# Fitting an antibody to the KAT3 KHA domain

How do you cover a greasy patch that has charges all around it? The KHA domain of the Arabidopsis thaliana potassium channel KAT3 mixes exposed hydrophobic side chains with acids, bases and open backbone groups. A binder has to bury the former while finding partners for the latter.

The target sequence: RVIIHGQAPPNQDNKNNGDSNGRLIILPDSIQLLFDLAEKKLGKRGSTIAMADGAHVEQIDALRENDHLYIF

The starting antibody Fv: VH: QVQLVQSGAEVKKPGASVKVSCKGSGYNIGEYLLHWVRQAPGQRLEWIGEILAGEDFEKYNQKFKGRVTLTVDISASTAYMELSSLRSEDTAVYYCARDKGDSSRPESLEIWGQGTLVTVSS VL: DVVMTQSPLSLPVTPGEPASISCRSSQSLVFYGGKNLLNWYLQKPGQSPQLLIYGASNRASGVPDRFSGSGSGTDFTLKISRVEAEDVGVYYCMQSLHIPHTFGQGTKVEIK

Co-folded model of the target and the binder:
Amino acid sequence: RVIIHGQAPPNQDNKNNGDSNGRLIILPDSIQLLFDLAEKKLGKRGSTIAMADGAHVEQIDALRENDHLYIF
Amino acid sequence: QVQLVQSGAEVKKPGASVKVSCKGSGYNIGEYLLHWVRQAPGQRLEWIGEILAGEDFEKYNQKFKGRVTLTVDISASTAYMELSSLRSEDTAVYYCARDKGDSSRPESLEIWGQGTLVTVSS
Amino acid sequence: DVVMTQSPLSLPVTPGEPASISCRSSQSLVFYGGKNLLNWYLQKPGQSPQLLIYGASNRASGVPDRFSGSGSGTDFTLKISRVEAEDVGVYYCMQSLHIPHTFGQGTKVEIK
């Protein structure tokens, strides 16, 4: 399972409580499924997937249980 | 080890419904996207829809809207495709299929059931 | 719906010779990260389809290296460098980017 968020990952300029409503999903086995689930769960499809550290996700196999993903 | 085994052939009359089962073994059926595809005699393959039961997620080919329902019984490791208001042009082999879980995108249907022939005749 | 067009529809081949199959889509298949969501399947007589190529150019597990895929955007090609008797059947391209997912008409490869 991973936690998905509908905004860009937090950084030093927005270290307030910007991460308020993550949604837990089954760890998807494809990037297309990840965008599809983000659309269903968050109401937006987005065009970019990033980790909490800002690293862009291009391969699903880089993901681990309980990772935080930011779809924006 | 991952296998998809489908129910046997069916003969139906126009206007009836059919429910094809697809039993998955060797994996948790609720955690992987499962597709349904059909092939009428001598015709190309046709995508019907997909389901991910663990996320209550489904997509359908609009050609079948209102007539097809995809479900999964996770505890029985069995997926179902129900097609209603059958017509003679629904005569086809129906397949369930899933991807291998490859991290590269596509929905690449590597694991297929053996197919279920549904014949609709008056 | 995205229309997938294969050429040729019938391809008689001599064993040991190369074969080439074209697939064109009515819309771009380019997806996130520059990946092309096009797959190739072989359906041997009396069998379920089997995956040959995914992502336009990646061979599925167990597929011999005489099969290769190429192309991007809307134009794609499957090549068999040296056709063998077990390669007979109908080859389909499939796009998996757009809903509904759609298949080409098929190319029947047979020994002449």

Numbering is sequential along each chain, and antibody residues are marked VH or VL. Every structure here, and every verdict on whether binding rises, falls or holds, is computed rather than measured.

At the start, CDR-H2 lies against a target helix, with VH Leu52 and Phe57 on target Leu37. In CDR-L1, VL Phe31 and Tyr32 cover target Ile31 and Phe35. Each variant is compared with its parent, the best design so far, and its changes carry forward only if it does better.

## VH E55A and E107D

Do VH E55A and E107D improve binding? No, the prediction is a regression. In the parent, VH Glu55 rests on target Ile25, Ile26 and Leu37, hydrogen-bonds to the Ile26 backbone and forms a salt bridge with Lys41. Alanine cannot supply those polar links, and the second change shortens the side chain touching target Gln32. The variant cannot be placed reliably, so the cause is uncertain.

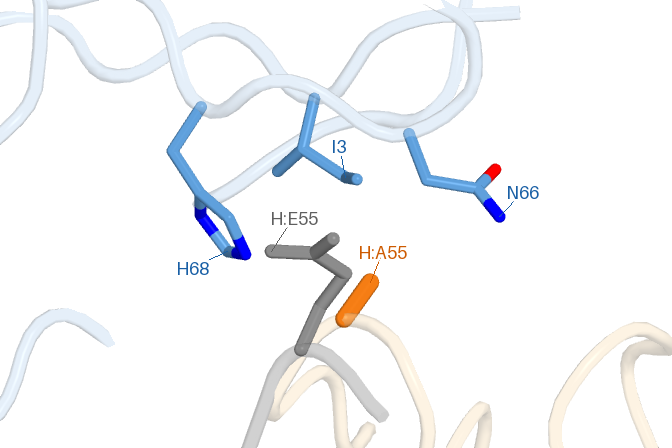
VH E55A near target Ile3, Asn66 and His68, with the parent overlaid on the new pose, the old side chain gray, the new orange and the target blue. The close-ups each come from a single predicted structure, whose polar contacts are dashed; the description keeps to bonds found in a majority of the models.

## VH Y32R and E55D

Is the VH Y32R and E55D variant a poorer binder than the parent? Yes, it is predicted to be poorer. VH Tyr32 only grazes target Asp29. Aspartate at VH 55 keeps the charge but may fall short of target Lys41, though no dependable structure confirms this.

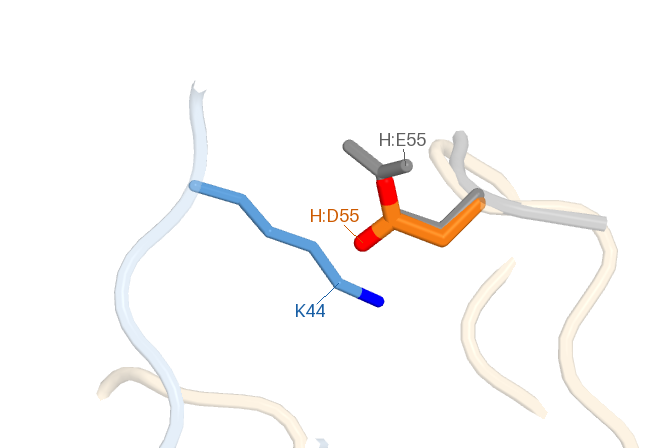
VH E55D near target Lys44, with the parent overlaid.

## VH E107L and VL Y32V

Do VH E107L and VL Y32V improve recognition? No, modelled recognition worsens. Besides covering hydrophobic surface, VL Tyr32 hydrogen-bonds to the backbone of target Ile49 and Val57, and valine has neither its reach nor its hydroxyl. That may outweigh removing an acid near target Asp36, but the new arrangement is unclear.

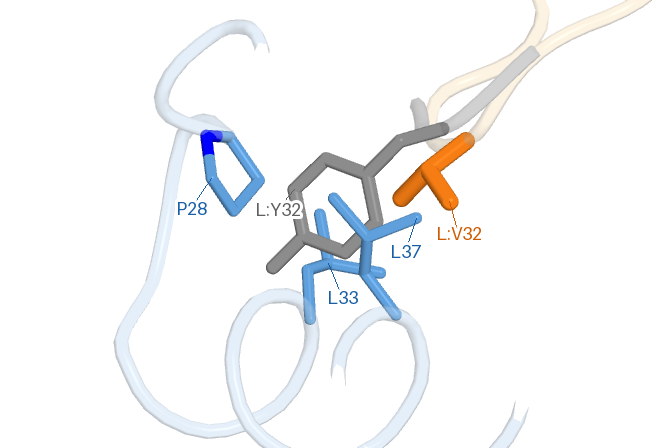
VL Y32V near target Pro28, Leu33 and Leu37, with the parent overlaid.

## VH E55F and R105Y

Do VH E55F and R105Y weaken or strengthen binding? They weaken it, by prediction. VH Arg105 has no steady partner in this parent, whereas phenylalanine at VH 55 gives up the charge that pairs with target Lys41. Where either new ring settles is unresolved.

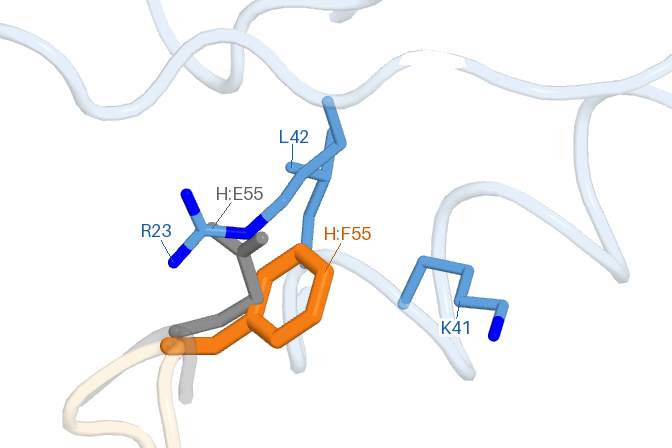
VH E55F near target Arg23, Lys41 and Leu42, with the parent overlaid.

## VH S104P and VL H98Y

True or false: the VH S104P and VL H98Y variant binds less tightly than the parent. True, as computed. Neither original residue consistently touches the target, and the variant's placement is doubtful, so contacts offer no explanation. Proline may restrict the shape of CDR-H3.

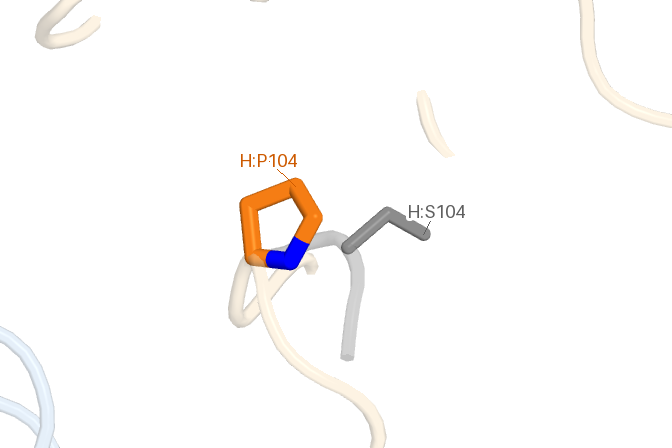
VH S104P with the parent overlaid and no target residue close enough to draw.

## VH Y32R and D99G

Are VH Y32R and D99G an improvement? Yes, a slight one is predicted, and this variant becomes the parent. In CDR-H1, VH Arg32 turns a glancing contact into a salt bridge with target Asp29 and hydrogen-bonds to the Leu27 backbone. VH Gly99 removes an acid near that same Asp29.

Both changes plausibly suit this negative spot. The earlier Arg32 variant kept VH Asp99 and shortened VH Glu55, either of which could explain its different fate.

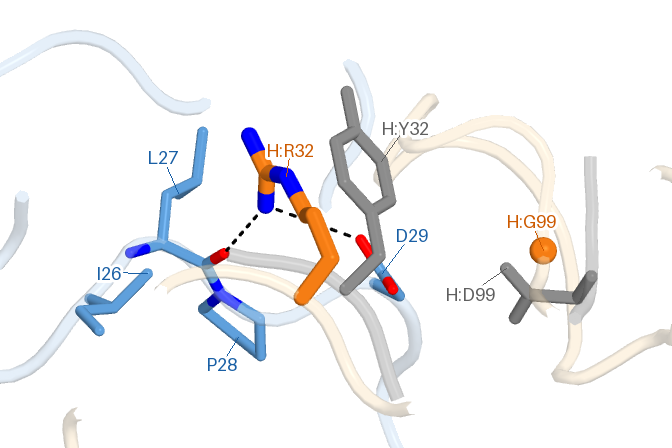
VH Y32R and D99G with target Ile26, Leu27, Pro28 and Asp29.

## VH F57Y and D102E

Do VH F57Y and D102E make a poorer binder? Yes, a far poorer one in the model. VH Phe57 lies against target Leu33, Asp36, Leu37 and Lys40, while VH Asp102 just brushes Asp29. An added hydroxyl may fit badly against the helix, but without a trustworthy structure that remains a guess.

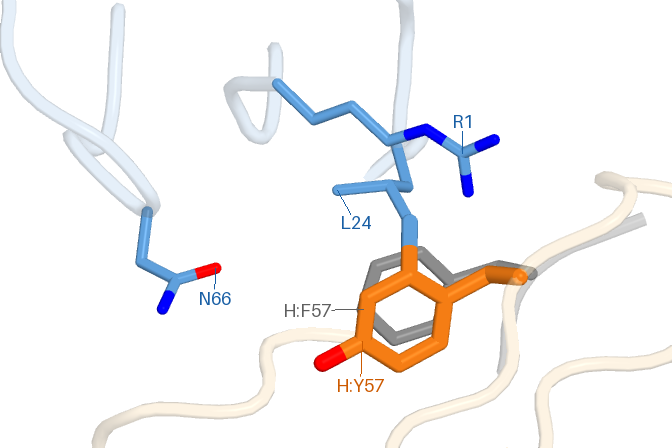
VH F57Y near target Arg1, Leu24 and Asn66, with the parent overlaid.

## VH E55Y, G101L and S103V with VL S96N

Does recognition improve with VH E55Y, G101L, S103V and VL S96N? No, it is expected to worsen. The acid facing target Lys41 disappears, and bulk is added where the parent meets target Asp29, Ile60 and Gln32. The resulting geometry is too uncertain to single out a cause.

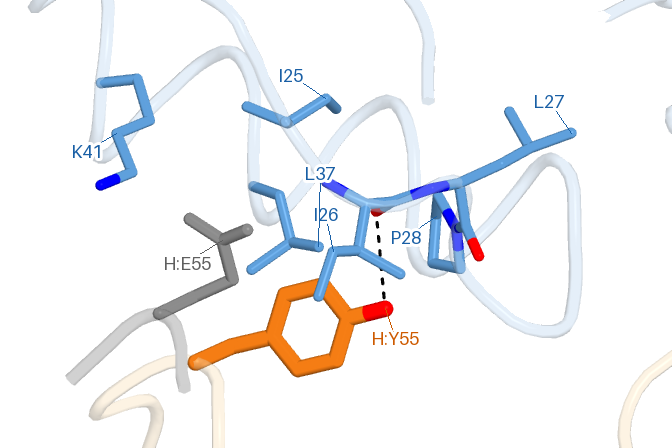
VH E55Y with target Ile25, Ile26, Leu37 and Lys41.

## VH S103I, S104T and E107H with VL F31H

Is binding weaker or stronger with VH S103I, S104T, E107H and VL F31H? Much weaker, according to the prediction. Histidine is more polar than phenylalanine and may suit target Ile31 and Phe35 less well. The VH changes also replace the serines touching target Ile60 and Asp61 and an acid near Asp29. No reliable complex emerges to separate these effects.

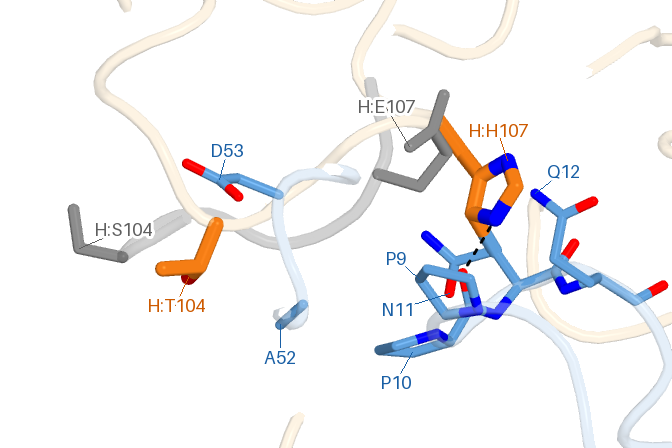
VH E107H and S104T near target Pro9 to Gln12, Ala52 and Asp53, with the parent overlaid.

## VH E55I and F57V with VL Y32F and K35S

True or false: VH E55I and F57V with VL Y32F and K35S loosen binding. True, and the computed loss is large. Although VL Lys35 only skims target Glu58, the other changes remove the acid facing Lys41, a ring against the helix and the hydroxyl available to the target backbone. These losses probably add up, though the new contacts cannot be trusted.

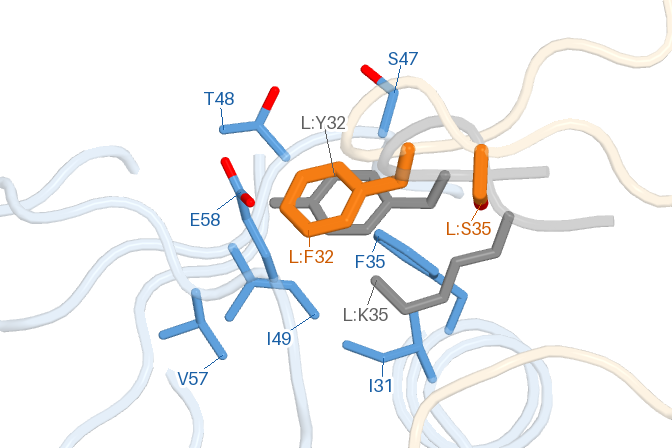
VL Y32F and K35S with target Ile31, Phe35, Ile49, Val57 and Glu58.

## VH E55A, S104P, P106E and L109G

Do VH E55A, S104P, P106E and L109G improve binding? No, predicted binding falls. Alanine again forfeits the polar links to target Ile26 and Lys41. Moving a proline and adding a glycine may also reshape CDR-H3 near target Ser30 and Asp61, but the model settles on no clear arrangement.

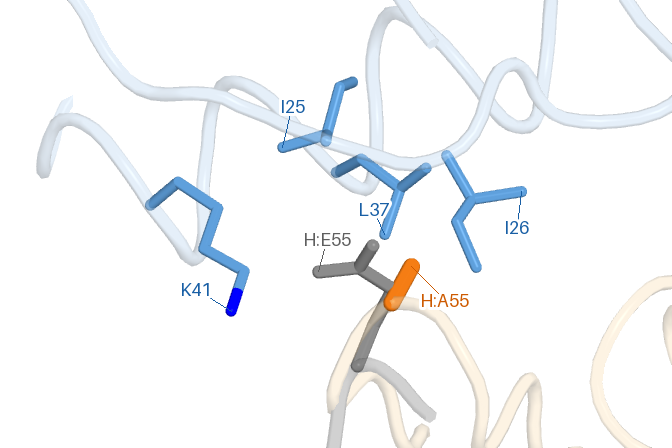
VH E55A with target Ile25, Ile26, Leu37 and Lys41.

## VH G54L and VL G33N

Is the VH G54L and VL G33N variant a poorer binder? No, it is predicted to be better, and it becomes the parent. Where glycine had no lasting contact, VL Asn33 leans on target Glu58 and hydrogen-bonds to its backbone. VH Leu54, like the glycine before it, hardly reaches target Ile26. The asparagine offers the more visible explanation, but either change could be responsible.

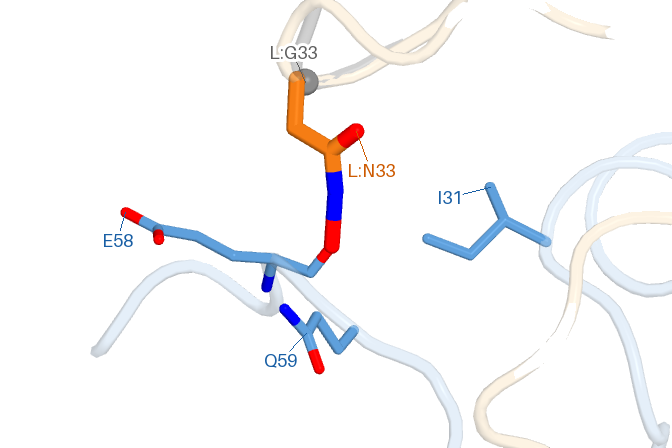
VL G33N with target Ile31, Glu58 and Gln59.

## VH D102E, S104T and L109G with VL S96T

Do VH D102E, S104T, L109G and VL S96T improve recognition? Yes, modelled recognition improves, and all four carry forward. VH Asp102 only brushed target Asp29, but the longer Glu102 lies along Ser30 and Ile31 and hydrogen-bonds to the Ile31 backbone, while its own backbone pairs with that of Asp29.

VH Thr104 hydrogen-bonds to target Asp61, which serine scarcely reached, and VH Ser103 and Arg105 add a hydrogen bond and a salt bridge to the same acid. VH Gly109 stays clear of the target, and VL Thr96 keeps a backbone bond to Gln32. CDR-H3 seems better seated as a whole. D102E and S104T both appeared in losing variants, so a group's result need not apply to each member.

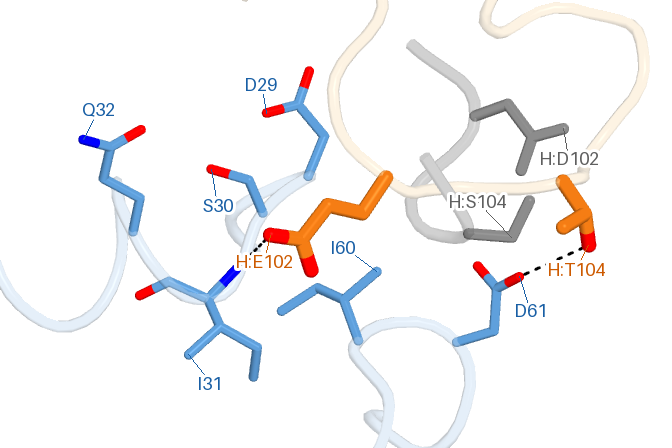
VH D102E and S104T near target Asp29 to Gln32, Ile60 and Asp61, with the parent overlaid.

## VH G99R and T104N

Do VH G99R and T104N weaken or strengthen binding? Neither; predicted binding is steady, and the parent stays. VH Arg99 hydrogen-bonds to the target Asp29 backbone, and VH Asn104 trades bonds to Asp61 for the backbone of Ile60 and Leu63. Meanwhile VH Glu102 loses its hydrogen bonds, so gains and losses may cancel.

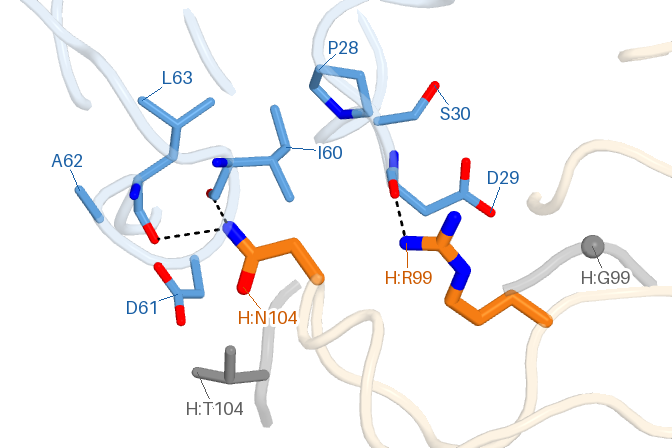
VH T104N and G99R near target Asp29, Ile60, Asp61 and Leu63, with the parent overlaid.

## VL N33G and T96S

True or false: VL N33G and T96S loosen binding. False; computed binding is roughly equal, and the parent is kept. Glycine gives up the contact with target Glu58, while serine preserves the backbone bond to Gln32. VL Tyr32 now touches Glu58, perhaps compensating. VL Asn33 thus looks dispensable here, a reason not to credit it alone for the earlier gain.

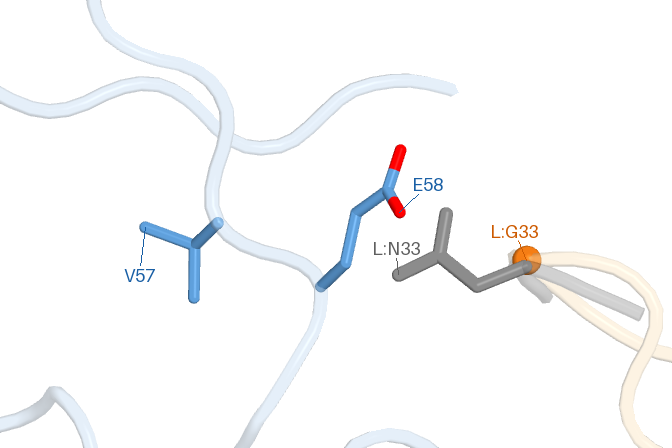
VL N33G with target Val57 and Glu58.

## VH E102S and VL Y32W

Are VH E102S and VL Y32W an improvement? No, predicted binding is neither better nor worse, so neither is kept. VH Ser102 leaves the target Asp29 stretch for Ile60 and Asp61. VL Trp32 still covers target Ile31 and Phe35, and bonds to the backbone at Ser47 instead of Ile49 and Val57. Both positions appear able to find alternative partners.

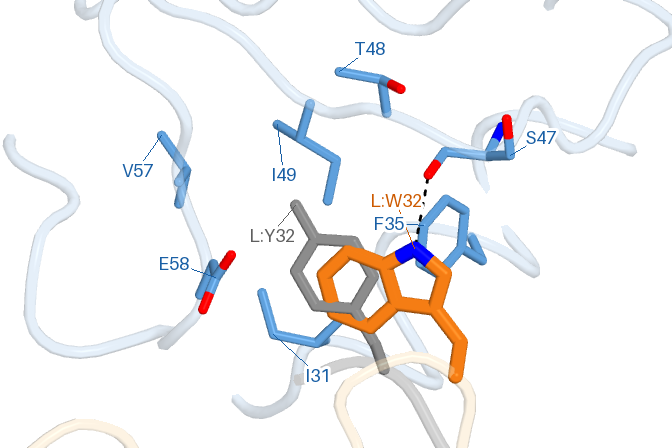
VL Y32W with target Ile31, Phe35, Ser47, Ile49 and Val57.

## VH E55D and T104S

Do VH E55D and T104S make a poorer binder? Yes, a far poorer one by prediction. VH Asp55 keeps the bond to the target Ile26 backbone, but a backbone hydrogen bond replaces its salt bridge to Lys41. VH Ser104 holds target Asp61 only through its own backbone. The antibody shifts, and VH Leu52 loses target Leu33 and Leu37. Trimming one carbon from each side chain apparently disturbs much of the interface.

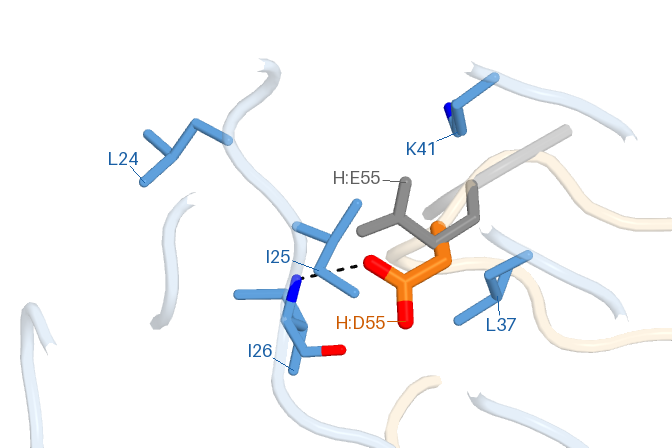
VH E55D with target Ile25, Ile26, Leu37 and Lys41.

## VH E55W and VL N33R

Does recognition improve with VH E55W and VL N33R? No, it worsens sharply in the model. VH Trp55 covers the same hydrophobic residues but loses the hydrogen bond to target Ile26 and the salt bridge to Lys41. VL Arg33 swaps a bond to the target Glu58 backbone for a salt bridge. Bulk and a new charge pair elsewhere seem unable to replace what glutamate provides.

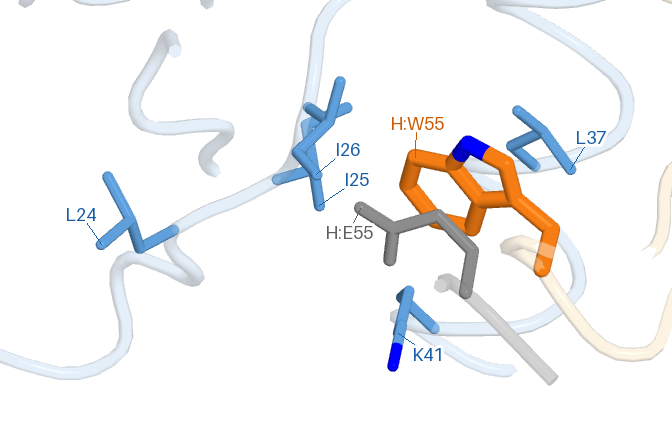
VH E55W with target Ile25, Ile26, Leu37 and Lys41.

## VH L52V, E55V and K100H with VL F31K

Do VH L52V, E55V, K100H and VL F31K weaken or strengthen binding? They are expected to weaken it greatly. VH Lys100 only grazes target Asp29, but the valines shorten a side chain on the helix and remove the partner of Lys41. VL Lys31 brings charge to a position facing target Ile31 and Phe35. These are plausible costs, though the complex is poorly defined.

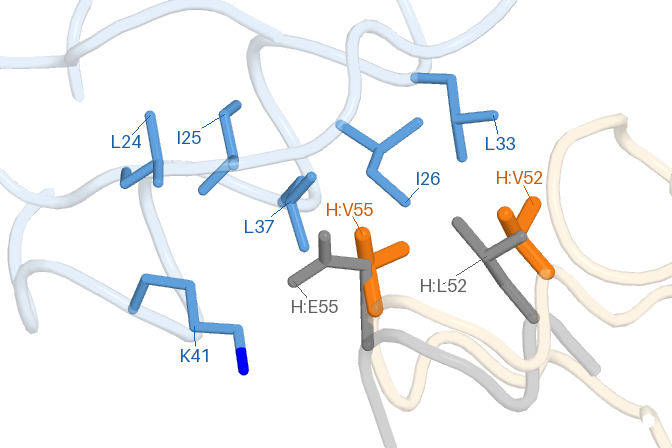
VH E55V and L52V with target Ile26, Leu33, Leu37 and Lys41.

## What this target wants

The best design carries VH Y32R, G54L, D99G, D102E, S104T and L109G with VL G33N and S96T. It is predicted to bind far better than the start, with moderate confidence in the modelled interface.

Its sequence: VH: QVQLVQSGAEVKKPGASVKVSCKGSGYNIGERLLHWVRQAPGQRLEWIGEILALEDFEKYNQKFKGRVTLTVDISASTAYMELSSLRSEDTAVYYCARGKGESTRPESGEIWGQGTLVTVSS VL: DVVMTQSPLSLPVTPGEPASISCRSSQSLVFYNGKNLLNWYLQKPGQSPQLLIYGASNRASGVPDRFSGSGSGTDFTLKISRVEAEDVGVYYCMQTLHIPHTFGQGTKVEIK

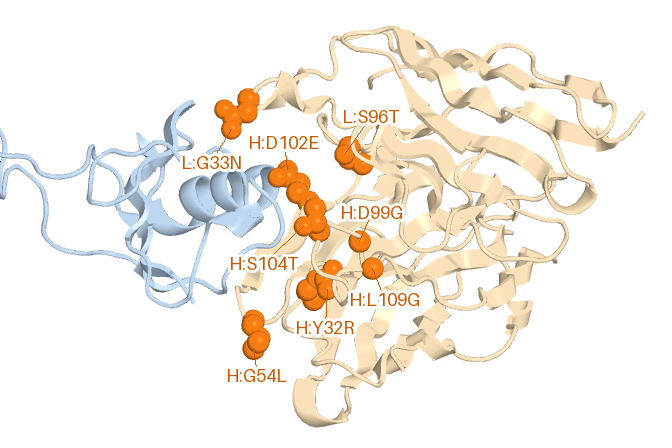
The final complex, with the target pale blue, the antibody pale orange and side chains that differ from the start as orange spheres.

The predictions favor glutamate at VH 55, which appears to have the length and charge to reach both the target Ile26 backbone and Lys41. Every variant replacing it fares worse, even with aspartate, although each carries other changes too. They also favor hydrophobic cover on the helix: VH Leu52 and Phe57 over target Leu37, and VL Phe31 over Ile31 and Phe35. Beside it, VL 32 suits an aromatic that can donate a hydrogen bond, either tyrosine or tryptophan.

Around that core, the favored designs answer the target's acids, with VH Arg32 and no acid at VH 99 near Asp29, and polar side chains at VH 103 to 105 facing Asp61. VH 102 and VL 33 and 96 allow some variety. The predictions argue against shrinking the hydrophobic core, making it more polar, or trading a well-placed charge for bulk.